Notebook: redesigning a minibinder against a TIM barrel protein

A single glutamate stands out on this target's surface: an acidic side chain on a helix, with small and greasy neighbors along the same helix and an arginine close by. A binder here has to answer the charge and still cover the greasy ground around it. The target is a xylose isomerase-like TIM barrel domain-containing protein, and the binder is a minibinder of 71 residues. Every structure and every verdict on binding below is computed; none comes from an experiment.

Target sequence: MTQPGIPNDLVLSTACYGPRLGRIEDQAFSAVAMGFRRLELGISDSPSELSGWLDAHRETGITAESVVVGALYPKKDAVSGSYLGSQDEELRDRALNLTRRHICIAQQLGAPIVVVRGCAVEDEALAQEARELSARLEKAQLDDLDAVQIEIRNLVGRVQELGQKQIETFCRSLHGLRRAYPELKLALEPGFTFNDLLNFEAMRWVLDDLDRSDVGYWHDTGSLHSREMAGLPGQAPWLDAFASKLRGVHLTDATVKEQGLPPGMGEVDFKLVASYLPEAAVRVIEADSVHGRAEILACVNYLMGSGY

Starting binder sequence: MSKKKKLSKKEREELREEYKKLQKKQYKILMKYMSTTDPEKKKKLLKENKKIRDRLKEIAENLDPDELDYL

The predicted pose of the binder on its target:
Amino acid sequence: MTQPGIPNDLVLSTACYGPRLGRIEDQAFSAVAMGFRRLELGISDSPSELSGWLDAHRETGITAESVVVGALYPKKDAVSGSYLGSQDEELRDRALNLTRRHICIAQQLGAPIVVVRGCAVEDEALAQEARELSARLEKAQLDDLDAVQIEIRNLVGRVQELGQKQIETFCRSLHGLRRAYPELKLALEPGFTFNDLLNFEAMRWVLDDLDRSDVGYWHDTGSLHSREMAGLPGQAPWLDAFASKLRGVHLTDATVKEQGLPPGMGEVDFKLVASYLPEAAVRVIEADSVHGRAEILACVNYLMGSGY
Amino acid sequence: MSKKKKLSKKEREELREEYKKLQKKQYKILMKYMSTTDPEKKKKLLKENKKIRDRLKEIAENLDPDELDYL
């Protein structure tokens, strides 16, 4: 019997654990003590040490539901696995090798889903502009907000045009991975930066191209909140477009200035998101490791009251 | 960056008890935070939560991971 009050549908990400509890078996025992029965191997500041997984699974019955590509590295180094669409052959080969390693880990843990993120469009001028506009958005007052949002929309249009070759390469990499691992369930997660390869139109194109390869969508409530604040398509447009392919969601809260908050502590409309979720979708709580047990349990209570 | 020094068993027990009490207080503060709509009350509750989080971190630095229910 799990702890009373936590639905079996809720999954805890190892991203919630910091370096003081770095072994997966200790994270699993901690999660079980809170009442969770399901984990995700997620990206954190300090990657989990995995050798004790089988014993933890045997002793507690806890299961692994997903592995995020990048989880085997510290958060600051996790981007290396997201270069599957890079025009630089060395970066792309490295990303393919890292992705295959995460697939092997997912098989060893029994996790059915591997989550893949895109990378930035490879253009330094766009990267610099995206950083500048992000900083302006954080400081924008009501009378400047419309102007900043117009500039961000214009930037995203240029990102989409300049990223076309990277998108095509990304699709080829994913087709190759699906051929090599025909039992693999892949899901694509958008990023929060404005120069991210997987913007709304790019994601639609990629998921349509990969439809026969059974590649799904992974929603991130924090990243989409950031896009919503920027005047880009946010939670509802993305879910309207992609919920039929949704494999899971990272439930994480955000404000214009903060990311990685436990659900209920930021500005995300979790009731809206809940209304789009298929019953089969994996529902992963993902919060920065600075948040403790009481904050995670409070967010579980909040999510239960919000339709999760 | 541990400030860990040799603490007596009594001192460690007192810290563990404080930690548990603060976790319960933190949970109640967060329940109030999530149920209120007044922006000024929300701001006060976040300040209280941050103070508790900071104290929990300080206590944890003086105890071993298996002495607490870390997240």
């Amino acid at each position: 019997m799990t702890q009373p009050g936590i639905p079996n549908d809720l999954v805890l990400s190892t991203a919630c654990y910091g370096p003081r509890l770095g072994r997966i078996e200790d994270q699993a025992f901690s999660a079980v003590a809170m009442g969770f029965r399901r984990l995700e191997l997620g990206i954190s500041d300090s990657p989990s040490e995995l050798s004790g997984w089988l014993d933890a699974h045997r002793e507690t019955g806890i299961t692994a539901e997903s592995v995020v590509v990048g989880a085997l590295y510290p958060k600051k180094d996790a981007v290396s696995g997201s270069y599957l669409g890079s025009q630089d052959e060395e970066l792309r080969d490295r990303a393919l090798n890292l992705t295959r390693r995460h697939i092997c880990i997912a098989q060893q843990l029994g996790a059915p889903i591997v989550v893949v993120r895109g990378c930035a469009v490879e253009d330094e001028a766009l990267a610099q502009e995206a950083r500048e506009l992000s900083a302006r958005l954080e400081k924008a007052q009501l009378d400047d907000l419309d102007a900043v949002q117009i500039e961000i929309r214009n930037l995203v249009g240029r990102v989409q045009e300049l990223g076309q070759k990277q998108i095509e390469t990304f699709c080829r990499s994913l087709h190759g991975l699906r051929r090599a691992y025909p039992e693999l369930k892949l899901a694509l997660e958008p990023g929060f930066t404005f120069n991210d390869l997987l913007n709304f139109e790019a994601m639609r194109w990629v998921l349509d191209d990969l439809d026969r390869s059974d590649v799904g969508y992974w929603h991130d409530t924090g990243s989409l909140h950031s896009r919503e604040m920027a005047g880009l398509p946010g939670q509802a447009p993305w879910l309207d477009a992609f919920a039929s392919k949704l494999r899971g969601v990272h439930l994480t809260d955000a404000t214009v200035k903060e990311q990685g908050l436990p659900p209920g502590m930021g500005e995300v409309d979790f009731k809206l998101v809940a209304s789009y979720l298929p019953e089969a979708a994996v529902r992963v709580i993902e919060a920065d490791s600075v948040h403790g047990r009481a904050e995670i349990l409070a967010c579980v209570n909040y999510l239960m009251g919000s339709g999760y | 960056m541990s400030k860990k020094k040799k603490l007596s068993k009594k001192e460690r027990e007192e810290l563990r008890e404080e930690y548990k009490k603060l976790q319960k207080k933190q949970y109640k503060i967060l329940m109030k935070y999530m149920s209120t709509t007044d922006p000024e009350k929300k701001k006060k509750l976040l300040k209280e939560n941050k103070k508790i989080r900071d104290r929990l971190k300080e206590i944890a630095e003086n105890l071993d991971p298996d002495e607490l229910d870390y997240l």

The glutamate is Glu295. In the starting model, the binder's Arg53 forms a salt bridge with it and Asn49 hydrogen-bonds to it, both from the binder's third helix. The second helix lies alongside, with Gln26, Tyr27, Leu30, Met31, Tyr33 and Met34 facing the target. At the far end, Leu71 sits among the target's Tyr17, Met34, Gly292, Arg293 and Ile296. This is the first current lead.

Round 1 makes four mutations on the second helix: glutamine 26 to tryptophan, leucine 30 to valine, tyrosine 33 to aspartate and methionine 34 to alanine. The old residues cover Ala294 and Glu295 (Gln26), Met265, Glu295 and Ala298 (Leu30), Met265 (Tyr33), and Gly264, Ala298 and Tyr302 (Met34). Predicted affinity falls sharply, and the lead stays. The model finds no placement it trusts, so there are no new contacts to read. Three of the four swaps shorten a side chain or add charge, which probably strips greasy cover from the helix.

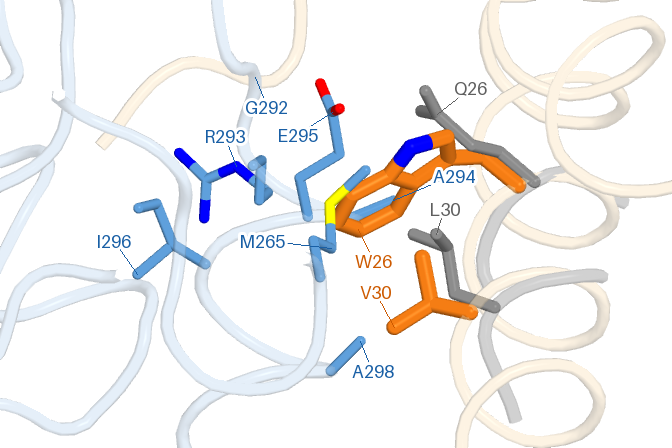
Close-up of glutamine 26 to tryptophan and leucine 30 to valine, old side chains gray, new ones orange and the target's residues blue, among them Glu295 and Ala298. In every panel, a dashed line is a polar contact in that particular model; the text goes by what most predictions agree on, which may be fewer bonds.

Round 2 pairs tyrosine 33 to tryptophan with asparagine 49 to serine. Tyr33 rests on the target's Met265; Asn49 holds Glu295 by a hydrogen bond. The pair is much less likely to bind, by the model, and is dropped. Trp33 still covers Met265, but Ser49 reaches nothing steadily. The lost hydrogen bond to Glu295 is a plausible part of the cost.

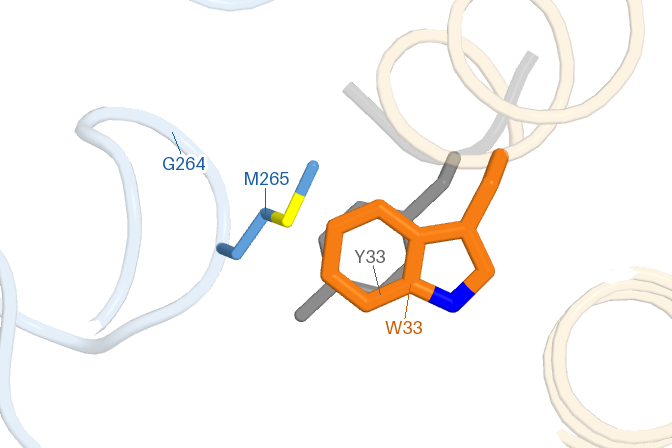
Close-up of tyrosine 33 to tryptophan, with the target's Gly264 and Met265.

Round 3 tries methionine 31 to alanine with leucine 46 to glutamate. Met31 lies against the target's Ala298 and Asn301, while Leu46, on the third helix, only grazes Met265. The double mutant underperforms the lead by a wide margin in silico, and the lead holds. No reliable pose emerges. Likely both changes hurt greasy contact, one by cutting size and the other by adding charge, but the round cannot separate them.

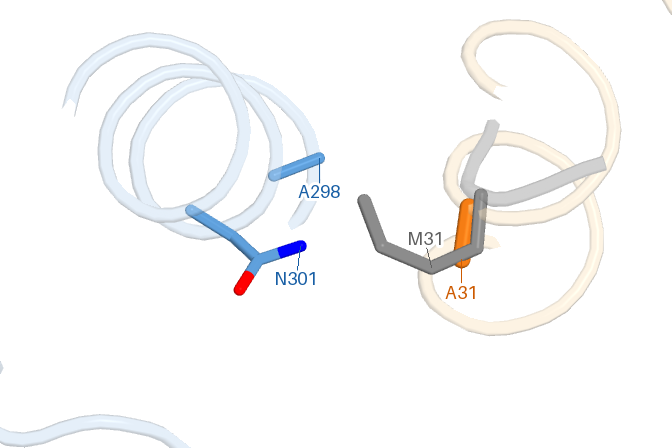
Close-up of methionine 31 to alanine, with the target's Ala298 and Asn301.

Round 4 changes tyrosine 27 to lysine, leucine 30 to alanine, methionine 31 to alanine and glutamate 61 to aspartate. Tyr27 covers the target's Leu297 and Ala298; Leu30 and Met31 make the contacts already described; Glu61 touches nothing steadily. Predicted affinity drops heavily, and the lead is kept. Again the model cannot settle the binder on the surface. Losing three bulky side chains from one helix face probably leaves too little greasy cover.

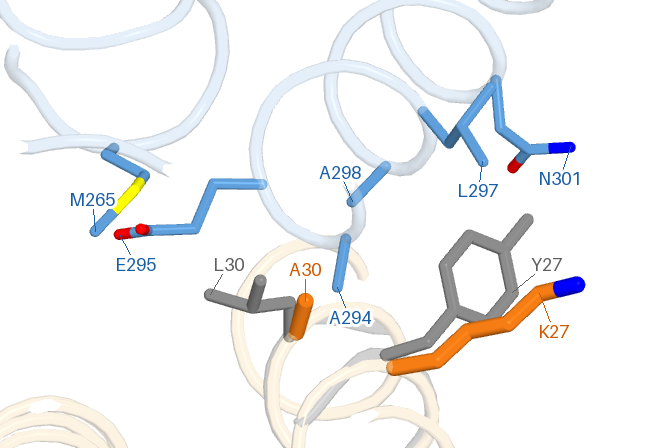
Close-up of tyrosine 27 to lysine and leucine 30 to alanine, with target residues including Leu297 and Ala298.

Round 5 combines tyrosine 33 to phenylalanine with asparagine 49 to tyrosine. The old pair meets the target's Met265 and Glu295, respectively. The outcome is a draw: predicted affinity is about level, and the lead stays. Phe33 keeps Met265, and Tyr49 covers Met265 and Glu295 while keeping a hydrogen bond to Glu295. In exchange, Arg53 loses its salt bridge and Gln26 its packing on that glutamate, so gains and losses may cancel.

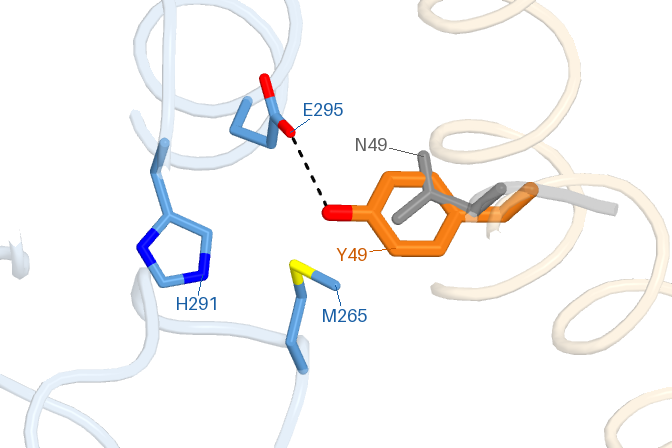
Close-up of asparagine 49 to tyrosine, with the target's Met265, His291 and Glu295.

Round 6 takes asparagine 49 to serine again, now with aspartate 69 to asparagine. Asn49 bonds to Glu295; Asp69, on the fourth helix, uses its backbone to hydrogen-bond to the target's Arg293. The variant is less likely to bind, by the model, and is set aside. Ser49 again finds no steady partner, and Asn69 only brushes Leu21, Asp26, Ser30 and Ala33. Gln26 gains a hydrogen bond to Glu295 but loses its packing there, and Arg53's salt bridge goes too. The weaker hold on Glu295 is the likeliest reason.

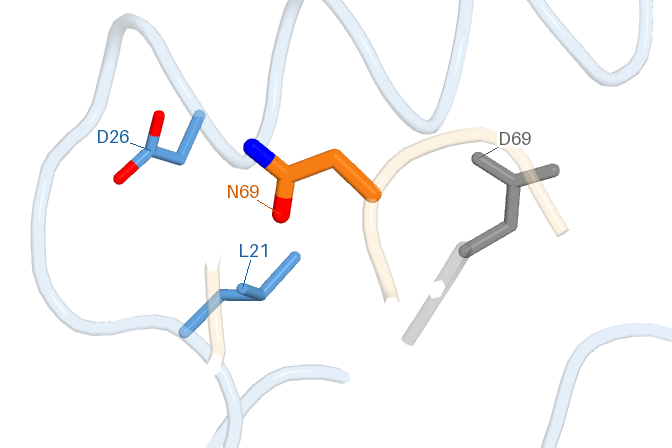
Close-up of aspartate 69 to asparagine, with the target's Leu21 and Asp26.

Round 7 brings leucine 30 to isoleucine and tyrosine 33 to glutamate. Leu30 spans the target's Met265, Glu295 and Ala298, and Tyr33 also covers Met265. Predicted affinity falls a long way, so the lead is unchanged. Ile30 keeps Glu295 and Ala298 but loses Met265, which Glu33 only skims. Tyr27 and Tyr70 pick up packing on Ala294 and Ser30, without rescue. A charged side chain is probably a poor match for greasy Met265.

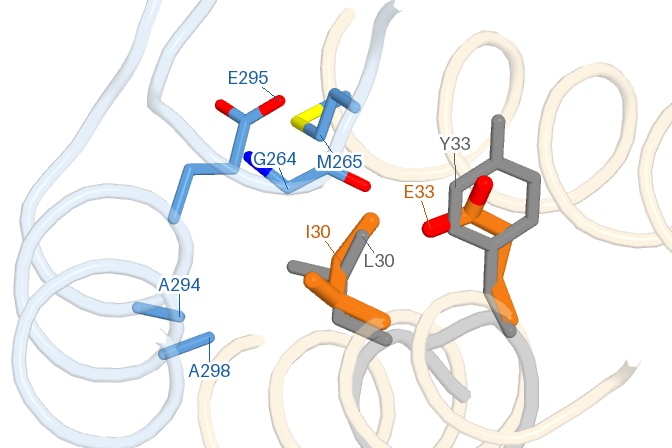
Close-up of leucine 30 to isoleucine and tyrosine 33 to glutamate, with target residues including Met265 and Glu295.

Round 8 keeps leucine 30 to isoleucine but joins it to methionine 31 to phenylalanine. Met31 covers the target's Ala298 and Asn301. The pair underperforms the lead in silico, though not drastically, and is not carried forward. Ile30 this time holds all three of Leu30's contacts, while Phe31 merely grazes Asn301. The stiffer aromatic ring may fit less well here than flexible methionine.

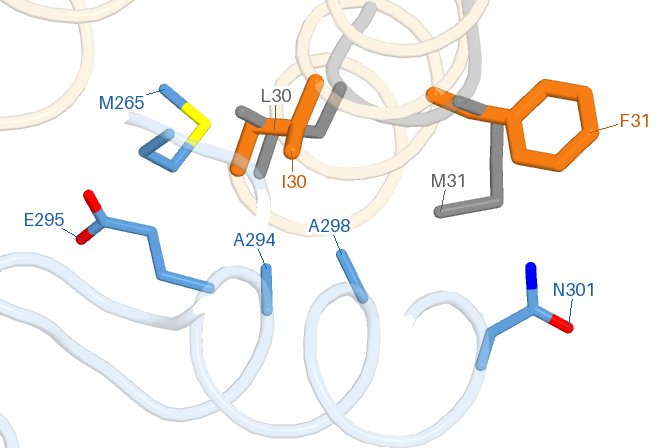
Close-up of leucine 30 to isoleucine and methionine 31 to phenylalanine, with target residues including Ala298 and Asn301.

Round 9 tests glutamine 26 to asparagine with leucine 71 to arginine. Gln26 lies on the target's Ala294 and Glu295, and Leu71 fills its spot between Tyr17, Met34, Gly292, Arg293 and Ile296. The result is much less likely to bind, by the model; the lead stands. Asn26 still covers Ala294 and hydrogen-bonds to Glu295, but Arg71 scarcely meets Arg293 and loses the rest. Two positive charges near each other, in place of a greasy contact, probably explain much of that loss.

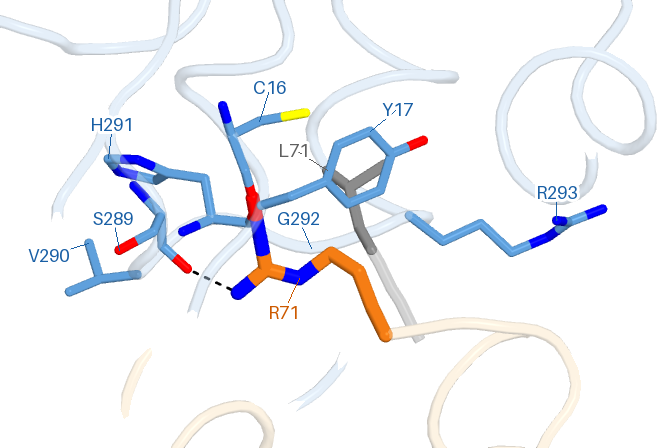
Close-up of leucine 71 to arginine, with target residues including Tyr17 and Arg293.

Round 10 carries tyrosine 33 to histidine and aspartate 69 to tryptophan. Tyr33 covers the target's Met265, and Asp69 offers only its backbone hydrogen bond to Arg293. Predicted affinity rises, and this double mutant becomes the current lead. His33 just skims Gly264 and Met265. Trp69 packs on Leu21, Phe29 and Ser30, with a backbone hydrogen bond to Ser30. A large aromatic side chain suits greasy Leu21 and Phe29, a likely source of the gain, though the two mutations are not tested apart.

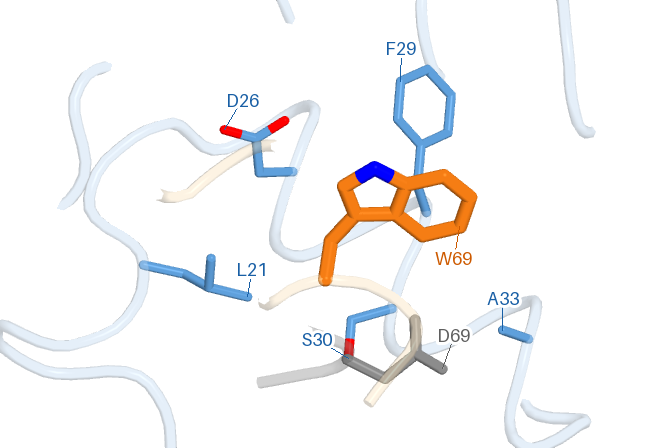
Close-up of aspartate 69 to tryptophan, with target residues including Leu21, Phe29 and Ser30.

Round 11 builds on that lead with glutamine 23 to tyrosine and methionine 34 to tyrosine. Gln23 lightly touches the target's Arg293 and Ala294; Met34 now packs on Ala298 and Tyr302. The variant falls far behind the lead in silico and is dropped. Yet Tyr23 packs on both of its neighbors, and Tyr34 keeps its contacts and adds Gly264. The contacts do not explain the loss.

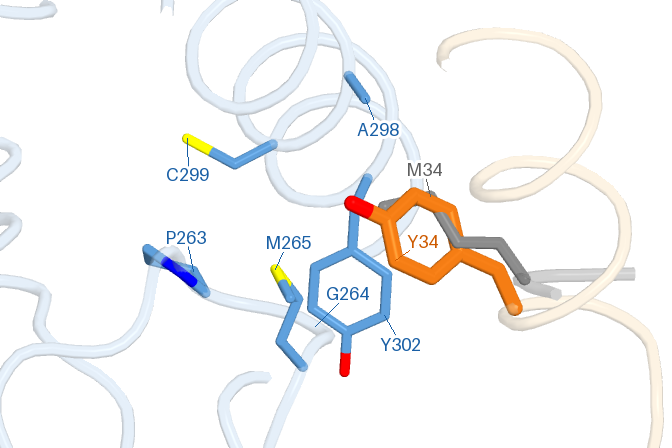
Close-up of methionine 34 to tyrosine, with target residues including Gly264, Ala298 and Tyr302.

Round 12 swaps tyrosine 27 to asparagine and asparagine 49 to lysine. Tyr27 covers the target's Leu297 and Ala298, and Asn49 bonds to Glu295. Predicted affinity plunges, leaving the lead in place. The model gives no dependable pose. A small polar side chain at 27 probably cannot replace tyrosine's cover over Leu297.

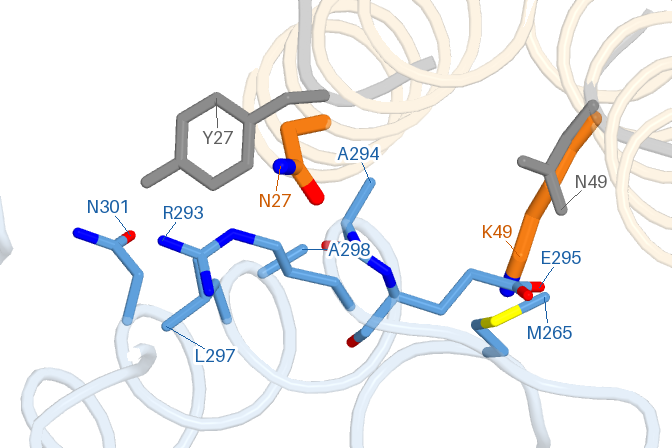
Close-up of tyrosine 27 to asparagine and asparagine 49 to lysine, with target residues including Glu295 and Leu297.

Round 13 alters glutamine 26 to arginine and arginine 53 to isoleucine. Gln26 packs on the target's Ala294 and Glu295; Arg53 packs on Val290 and forms the salt bridge with Glu295. The pair is far less likely to bind, by the model, and the lead remains. No trustworthy placement appears. Isoleucine has no charge to offer Glu295, which may matter more than any help from Arg26.

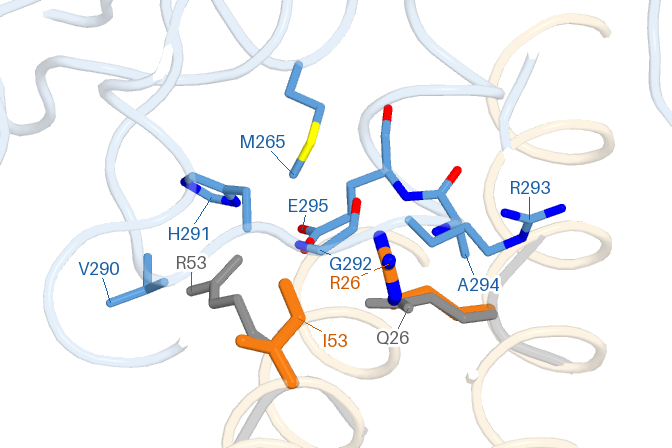
Close-up of glutamine 26 to arginine and arginine 53 to isoleucine, with target residues including Val290 and Glu295.

Round 14 exchanges two greasy side chains for others: leucine 30 to methionine and methionine 31 to isoleucine. The old ones cover the target's Met265, Glu295 and Ala298, and Ala298 and Asn301. Predicted affinity barely moves, and the lead is retained. Met30 keeps only Met265, while Ile31 holds both of Met31's contacts. Retaining greasy bulk at both positions probably limits the damage.

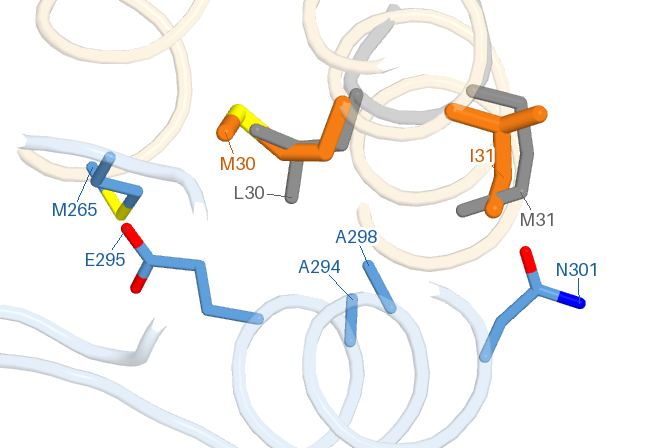
Close-up of leucine 30 to methionine and methionine 31 to isoleucine, with target residues including Met265 and Ala298.

Round 15 introduces glutamine 23 to arginine, methionine 31 to isoleucine, methionine 34 to tyrosine and arginine 53 to glutamine. In the lead, Gln23 grazes the target's Arg293 and Ala294, Met31 and Met34 cover Ala298 with Asn301 and Tyr302, and Arg53 pairs with Glu295. Predicted affinity collapses, and the lead stays put. The binder moves to another patch: Arg23 forms a salt bridge with Asp209 and contacts Trp205, Ile31 meets Gln160 and Glu161, Tyr34 gathers around Arg153, and Gln53 barely reaches Asp208. Without a charged partner for Glu295, the original site may have less hold.

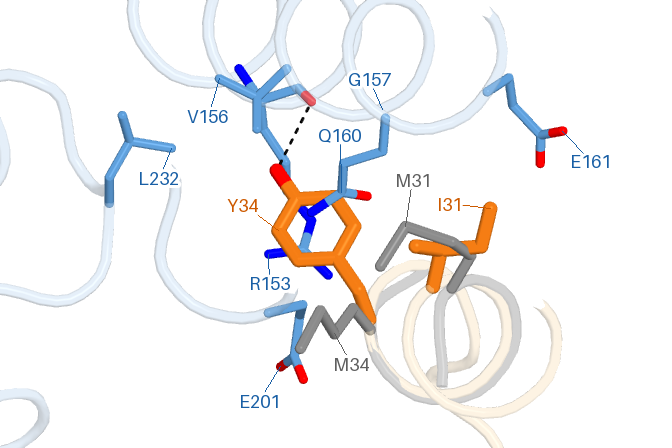
Close-up of methionine 34 to tyrosine and methionine 31 to isoleucine, with target residues including Arg153 and Gln160.

Round 16 returns to glutamine 23 to tyrosine, beside alanine 60 to valine. Gln23 grazes the target's Arg293 and Ala294, and Ala60, on the third helix, grazes Arg20. The pair is less likely to bind, by the model, and is left behind. Tyr23 packs on Arg293 and Ala294, Val60 still only grazes Arg20, and Leu30 gains Ala294. More contact comes with a poorer prediction, and nothing in the contacts says why.

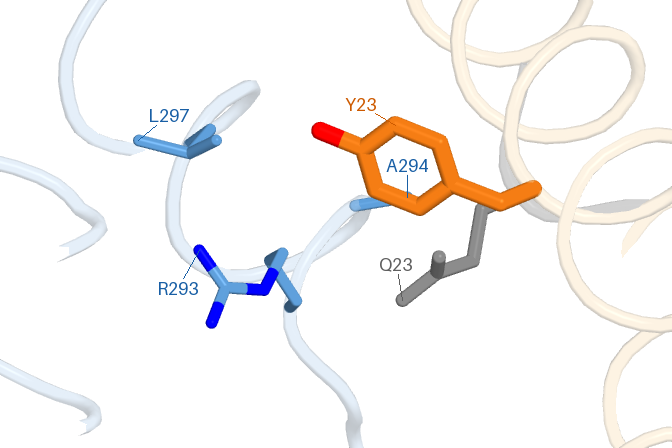
Close-up of glutamine 23 to tyrosine, with the target's Arg293, Ala294 and Leu297.

Round 17 combines methionine 1 to glycine, methionine 34 to asparagine, aspartate 66 to valine and leucine 68 to isoleucine. Met1, in the leading loop, and Asp66, on the fourth helix, have no steady contact; Met34 packs on the target's Ala298 and Tyr302; Leu68 grazes Arg20 and Leu21. The set outperforms the lead in silico and replaces it. Asn34 hydrogen-bonds through its side chain to Asn301 and to the backbone of Ala298, still packing on Tyr302. Val66 packs on Leu21, while Gly1 and Ile68 touch nothing steadily. Leu46, Leu63 and Pro65 gain contacts with Met265 and Arg20, though Trp69 gives up Leu21 and Phe29. The polar match at 34 and the greasy one at 66 are likely contributors, but no variant isolates either.

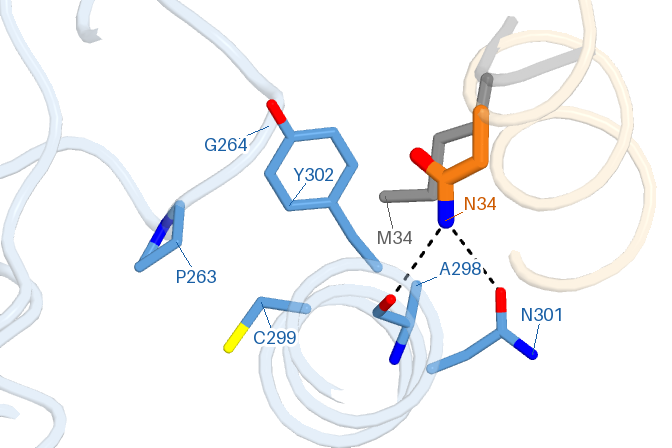
Close-up of methionine 34 to asparagine, with target residues including Ala298, Asn301 and Tyr302.

The best design overall is this last lead, which carries the mutations of rounds 10 and 17 and is predicted to bind far better than the start.

Final binder sequence: GSKKKKLSKKEREELREEYKKLQKKQYKILMKHNSTTDPEKKKKLLKENKKIRDRLKEIAENLDPVEIWYL

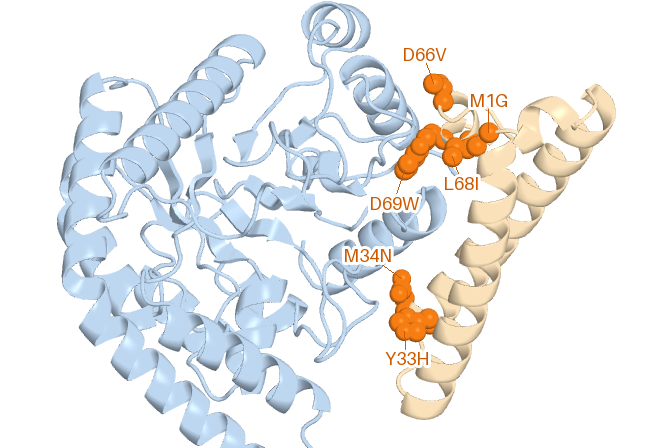
The whole final complex, target pale blue and binder pale orange, with the side chains that differ from the start as orange spheres.

What does this target want? The predictions favor a second helix that keeps Gln26 by Ala294 and Glu295, Tyr27 over Leu297 and Ala298, and greasy bulk at 30 and 31. Alanine at 30 or 31 appears only in heavy losses, as do lysine and asparagine at 27, always with companion mutations. Methionine at 30 with isoleucine at 31 is tolerated on the original site.

Glu295 favors Arg53 for charge and a hydrogen-bonding side chain at 49: asparagine serves, tyrosine holds level in its one trial, and serine loses the contact both times. Position 34 looks best as asparagine, near Asn301 and the Ala298 backbone; alanine and tyrosine appear only in losing sets. On the fourth helix, tryptophan at 69 and valine at 66 belong to improved sets. In the final model Trp69 packs on Tyr17, Ser30, Met34, Gly292, Arg293 and Ile296, much of the ground Leu71 first covered.

The patterns to avoid are charge facing Met265, a positive side chain at 71 near Arg293, and loss of the positive charge at 53. Tyrosine at 23 is also a poor bet, for reasons the contacts leave open. Since mutations nearly always travel together, these are leanings to test one at a time.